The target was a BlaI/MecI/CopY family transcriptional regulator from Eubacteriales.

Target sequence: MKRFKLSNSEEILMDTLWRENRPLTTLQLAEKITEASWNTNYIDKLLGQLVKKGMVQVSGLLQNGRYQSRQFVPCYTKDEFLANMLEEQGVNQALFARIAVALFKKPAKSNESEQEEKLIAELEKMVDQYEAALQNKEDK

Starting binder sequence: NPSYTPEELERAASRLEAEIKANPDLSLAKRFRILILFQEFLNSEPSDPDEDIDEFMRRVREVIQ

Modelled complex:
């Protein structure tokens, strides 16, 4: 997977899309972004940049009276991004997995996708195996 | 193939974990940024490991703010 090169503003926009986990229009993004007060023209600019970078795509149209607005989704889900980063780790995979679990494991709050649940469980298994290996070194 | 020792990696990971646990309300974007910083640290060439870990943690704290 290519290196993740987003500006801080682009990261905020991606976070909002991933957090809401549904197609959003520019206006809905303006309403949901809490980190800054951005107008819709600026958000349109950021979306154009993210589409060009292959991070966001148009998923459909929302009808609001006589107006139609484009709806946007990430090209990569949170799970796909984490899975790709995990696959890129070599000898440090277990340590990377440990930090990823710390960052992304949620309390038992909601049913996330089956794919996301499987990814977190795999990460936890890697951490357990790594910790077991450390105990074996102590016994020697 | 210069790399950090397991002890140095454990120190960095433990410090990072403490910061993550102290900040449970991090946005998703910040969580990804921190993960990317850690990936960059793991792939970096050591120079002075104690200073390298301190600089890494400084960058992490900048993201958290």

All structures and binding effects described here were computed rather than measured.

## Candidate 1

Mutating the binder from L to P at position 28, R to E at 33 and I to R at 36 left predicted affinity about level, so the starting design remained the reference. In binder helix 2, P28 lost the leucine's contacts with target K78 and F104, and E33 lost the salt bridge to target E11. Position 36 stayed marginal, while binder E17 gained contact with target I99.

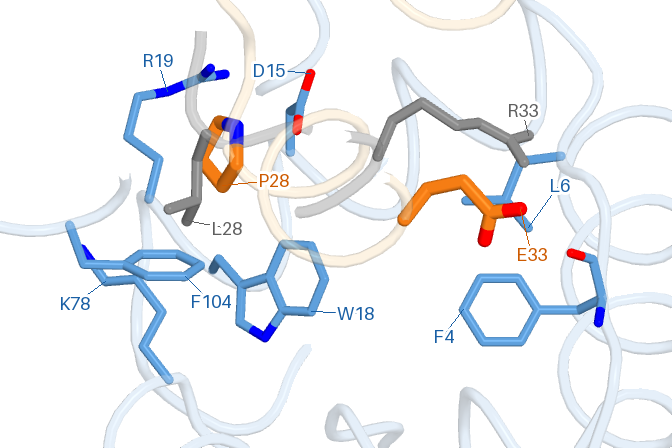
L to P at 28 and R to E at 33 near target D15, K78 and F104, with old side chains gray, new ones orange and target residues blue. Throughout, dashed lines are the polar contacts of just the one model drawn; only those that persist from model to model count as bonds in the text.

## Candidate 2

With L to F at position 9, F to E at 32 and F to V at 38, the binder ranked far lower. No reliable complex emerged. Binder F32 had sat among target W18, K78, F81, L82 and F104, a largely nonpolar pocket probably unsuited to a carboxylate, although this mutation was not isolated.

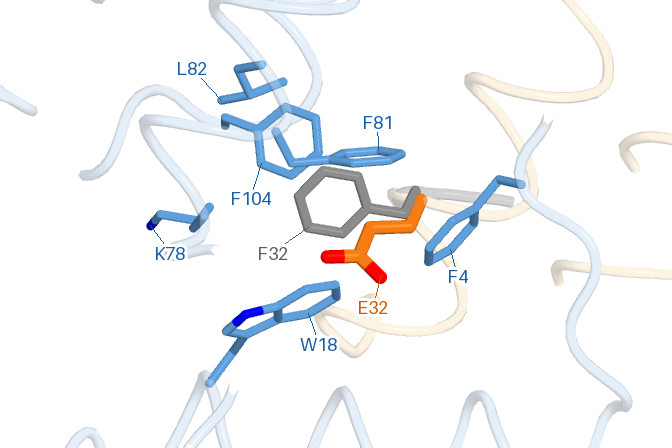
F to E at 32, overlaid on the reference pose beside target W18, F81 and L82.

## Candidate 3

E to R at position 10, I to A at 20 and L to F at 35 greatly underperformed in silico. The binder's placement became uncertain. Possible causes included reversing a charge paired with target R98, shortening a contact with target A102 and L103, and crowding the site around target M85, F96 and A100.

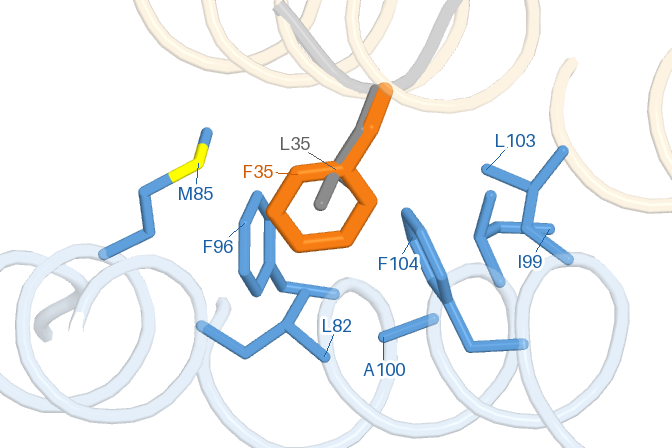
L to F at 35, overlaid on the reference pose near target M85, F96 and L103.

## Candidate 4

Predicted affinity was lower after F to Q at position 32, I to P at 34 and F to L at 38. No dependable pose was found. All three original residues had made hydrophobic contacts, and proline may also have distorted binder helix 2.

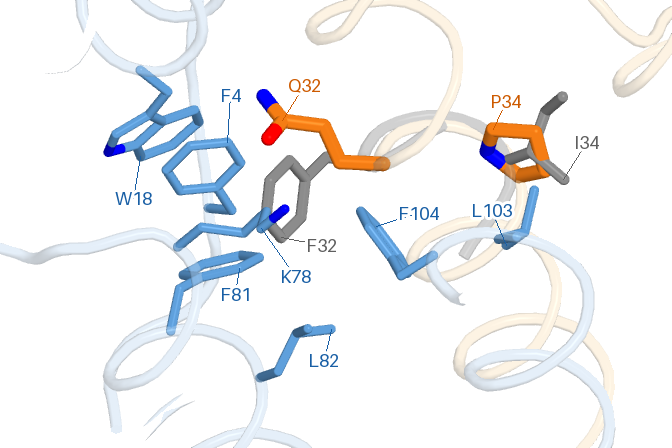
F to Q at 32 and I to P at 34, overlaid on the reference pose near target W18, F81 and L103.

## Candidate 5

L to E at position 28 outperformed the reference in silico and was carried forward. Leucine had rested against target D15, K78 and F104, whereas glutamate formed salt bridges with target K78 and K106. Charge pairing apparently outweighed the lost packing and the loss of a backbone hydrogen bond from binder A29 to target D15.

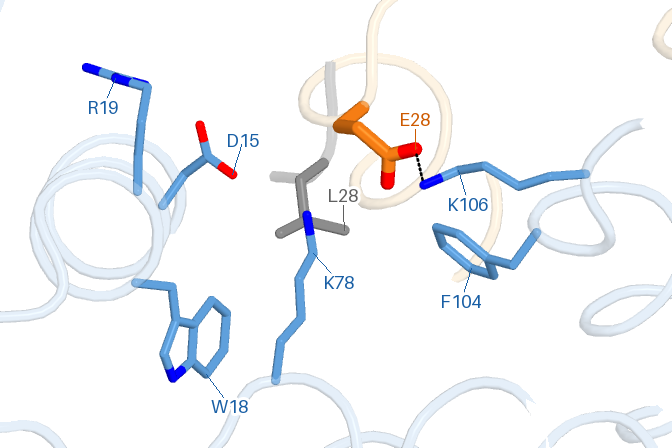
L to E at 28, with target D15, K78 and K106.

## Candidate 6

S to L at position 14, E to A at 17 and Q to L at 39 were together expected to hurt binding severely. The binder could not be placed reliably. The first two mutations removed a hydrogen bond and a salt bridge to target R98, plausibly loosening binder helix 1, while the third altered a contact with target M85.

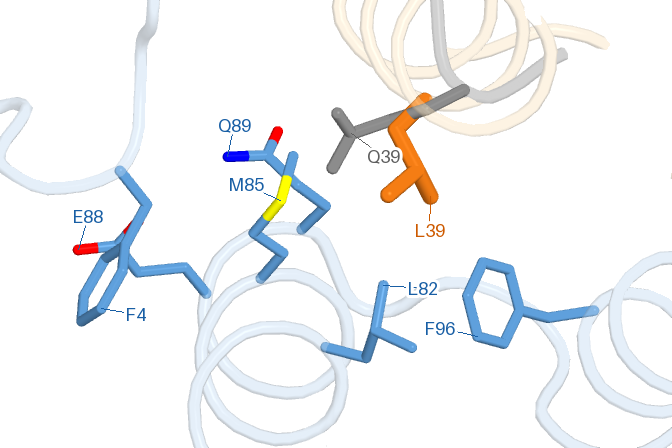
Q to L at 39, with target F4, M85 and F96.

## Candidate 7

The combination of S to G at position 14, I to A at 34 and L to Y at 42 ranked lower. Binder Y42 added a hydrogen bond to target N92, and others formed to target K2 and F4. These apparently failed to offset the lost hydrogen bond to target R98 and reduced packing against target L103.

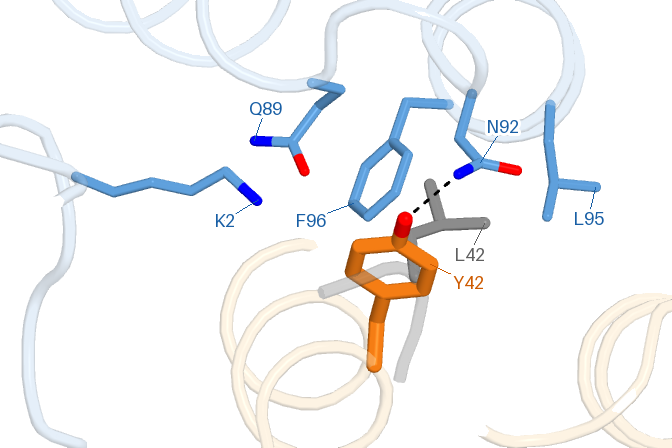
L to Y at 42, with target N92 and F96.

## Candidate 8

L to F at position 16, R to K at 33 and Q to Y at 39 ranked alongside the reference and were not retained. Binder F16 and K33 preserved contacts with target I99 and E11, respectively, and Y39 added a hydrogen bond to target E88. Losses elsewhere, including the salt bridge from binder E28 to target K78, may have cancelled the gains.

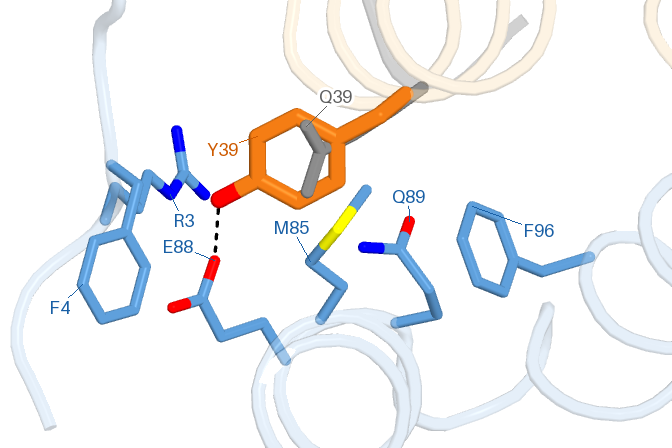
Q to Y at 39, with target M85, E88 and Q89.

## Candidate 9

Predicted affinity was far lower with F to D at position 38. The ring had lain against target L95, F96 and I99, and no credible complex formed without it. A short, charged side chain probably suited this nonpolar patch poorly in this design.

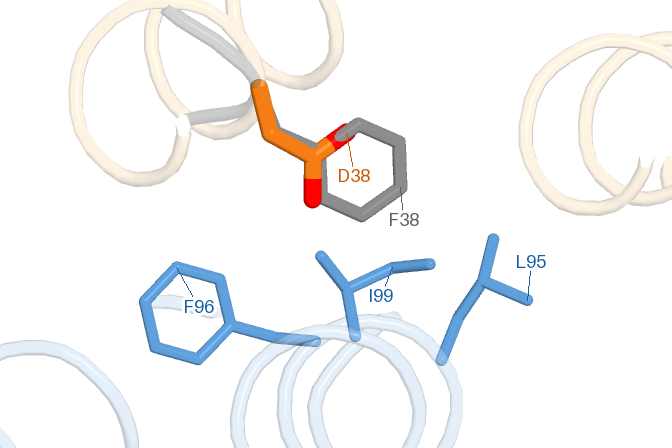
F to D at 38, overlaid on the reference pose beside target L95, F96 and I99.

## Candidate 10

A to R at position 29 ranked higher and entered the reference. Alanine had only grazed target D15, whereas arginine lay against it. Its length and positive charge probably suited this acidic stretch, although no salt bridge appeared at this stage.

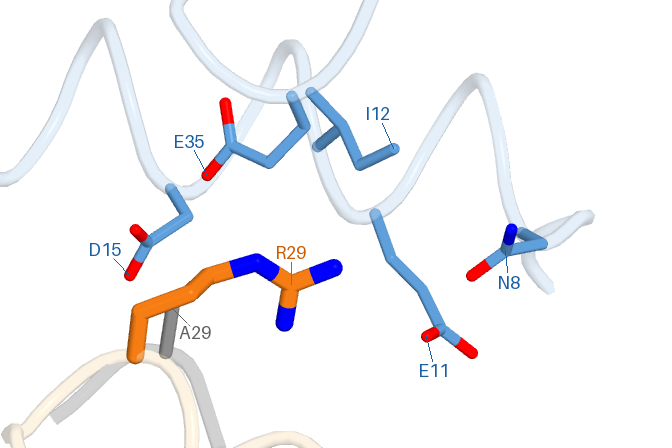
A to R at 29, with target N8, E11 and D15.

## Candidate 11

L to K at position 9, I to S at 36 and F to E at 38 outperformed the reference in silico, and all were kept. Binder K9 still touched target L95 and added a hydrogen bond to target N92, while binder S36 replaced packing against target E11 with a hydrogen bond. Binder E38 retained only target F96. The polar gains may have compensated, or glutamate's extra length may have made it more tolerable than aspartate.

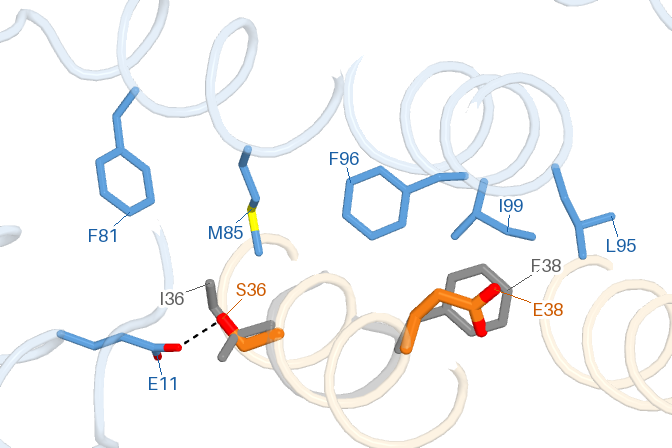
F to E at 38 and I to S at 36, with target E11, F96 and I99.

## Candidate 12

A to G at position 12 ranked far lower. Neither residue consistently touched the target, yet the pose shifted, and packing was lost between binder K9 and target N92 and L95, and between binder F32 and target E11. Direct contacts did not explain the shift.

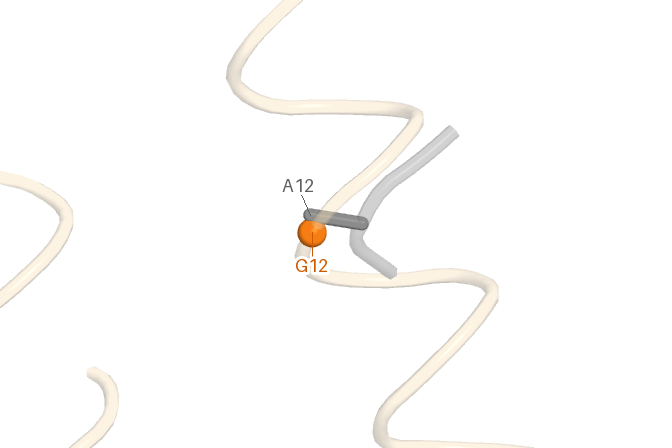
A to G at 12, with no target residue near enough to draw.

## Candidate 13

The binder strongly underperformed in silico with L to W at position 16, F to K at 32 and Q to W at 39. Its binding mode was unresolved. Lysine probably suited the pocket at target W18, F81 and L82 poorly, and the tryptophans may have crowded target I99 and M85.

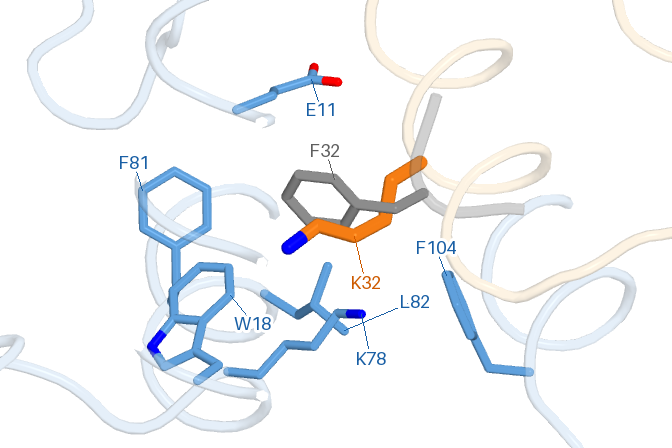
F to K at 32, overlaid on the reference pose near target W18, K78 and F81.

## Candidate 14

Predicted affinity was essentially unchanged by E to D at position 28, R to K at 33 and E to V at 38, and the reference stood. The conservative mutations preserved salt bridges to target K78 and E11. Binder V38 reached target I99, but binder F32 lost contact with target W18 and E11.

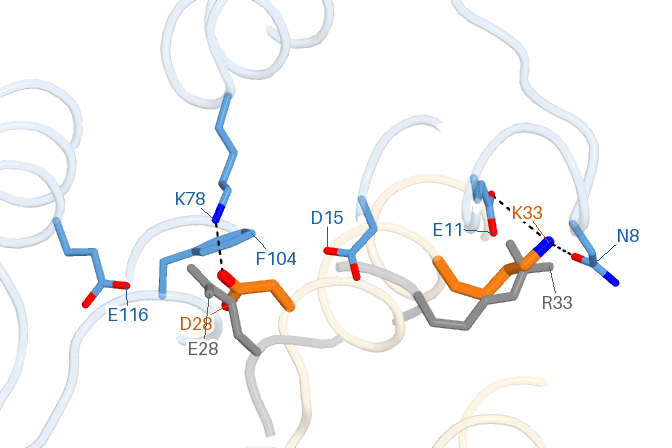
R to K at 33 and E to D at 28, with target E11 and K78.

## Candidate 15

E to D at position 8, A to G at 12 and A to K at 22 were jointly expected to help binding, and this candidate became the reference. None steadily contacted the target, but binder L42 regained target F96 and binder N43 formed a hydrogen bond to target Q89. The effect was presumably indirect, and the contacts did not explain why G12 fared so differently here than alone.

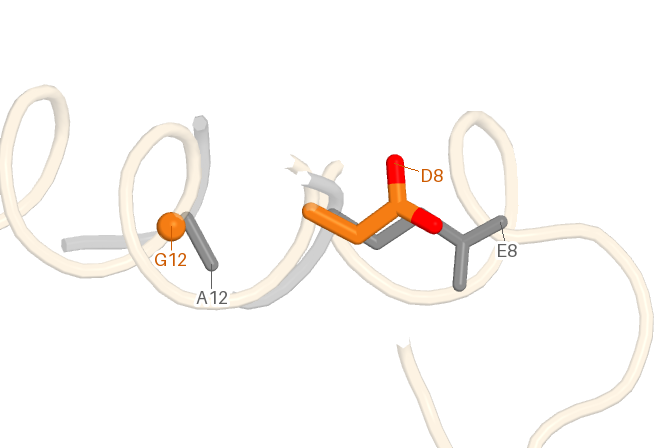
E to D at 8 and A to G at 12, with no target residue near enough to draw.

## Candidate 16

S to Q at position 14 ranked about equally and was not adopted. Both residues only brushed target R98. Binder E17 and L42 lost packing against target R98 and F96, respectively, without evident cost.

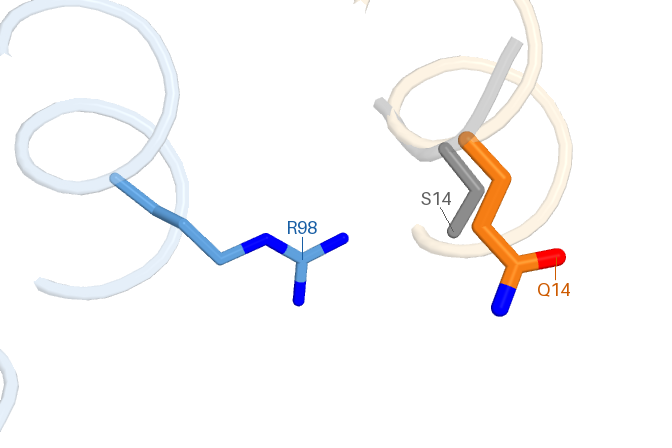
S to Q at 14, with target R98.

## Candidate 17

R to E at position 33, L to S at 35 and Q to E at 39 gave far lower predicted affinity. No trustworthy pose remained. Serine probably could not fill the space among target M85, F96, A100, L103 and F104, and binder E33 may have repelled target E11. The hydrogen bond from binder Q39 to the backbone of target F4 was also at risk.

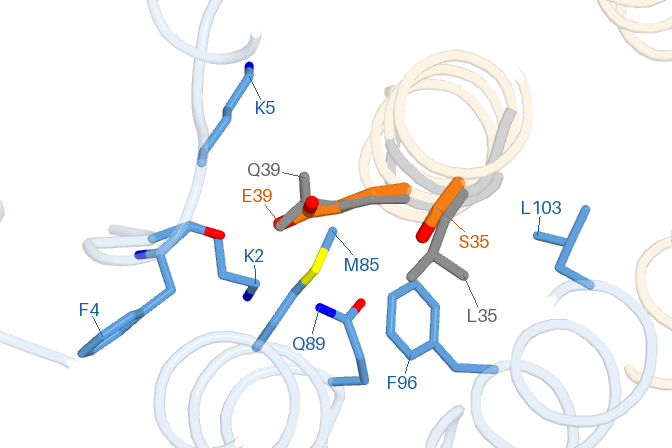
L to S at 35 and Q to E at 39, overlaid on the reference pose near target F4, M85 and F96.

## Candidate 18

With N to K at position 43, the binder ranked far lower. Asparagine had formed a hydrogen bond to target Q89, whereas lysine found no steady partner. The pose shifted, and binder R29 lost its hydrogen bond to the backbone of target N8, suggesting that the short, neutral amide helped position the binder.

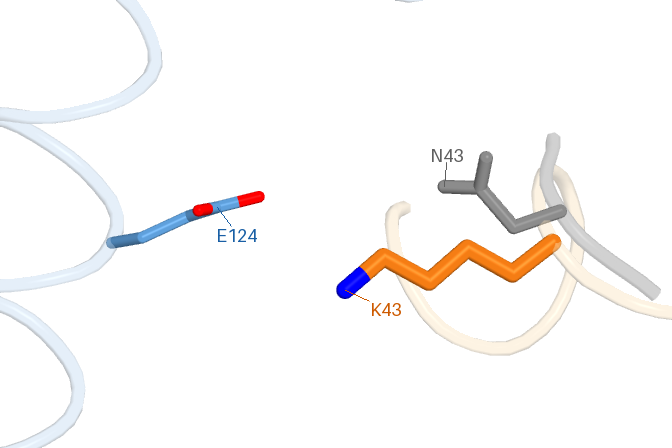
N to K at 43 with target E124, the reference binder overlaid on the new pose.

## Final design and target preferences

Candidate 15 was the best overall, ranking far higher than the start with a confidently predicted interface. It carried E to D at position 8, L to K at 9, A to G at 12, A to K at 22, L to E at 28, A to R at 29, I to S at 36 and F to E at 38.

Final binder sequence: NPSYTPEDKERGASRLEAEIKKNPDLSERKRFRILSLEQEFLNSEPSDPDEDIDEFMRRVREVIQ

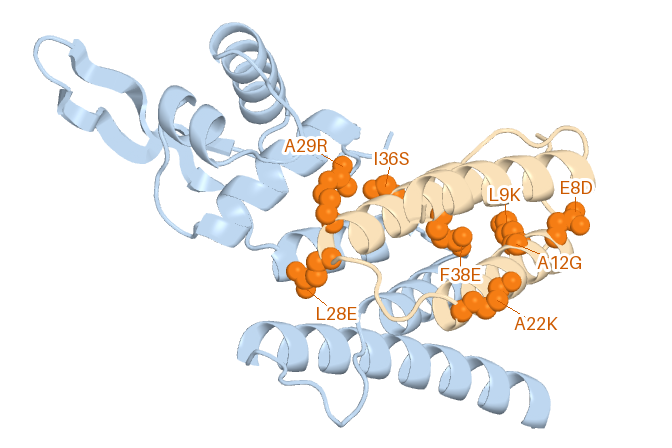
The final complex, with the target pale blue, the binder pale orange and mutated side chains as orange spheres.

The predictions favored a hydrophobic core: an aromatic residue at binder position 32 against target W18, F81 and L82, leucine at 35 among target M85, F96 and L103, and nonpolar residues at 13, 16, 20 and 34 along target I99, A102 and L103. Every candidate that changed 32, 34 or 35 ranked lower, although none isolated those positions.

Around this core, they favored complementary charges: acids at binder positions 10 and 17 for target R98 and at 28 for target K78, and bases at 29 and 33 near target E11 and D15. Hydrogen-bonding side chains at 9, 36, 39 and 43 met target N92, E11, the F4 backbone and Q89, respectively.

The predictions argued against polar replacements at 32 or 35, proline at 34, lysine at 43 and glycine at 12 on its own. At 38, they disfavored aspartate but accepted glutamate or valine alongside other mutations.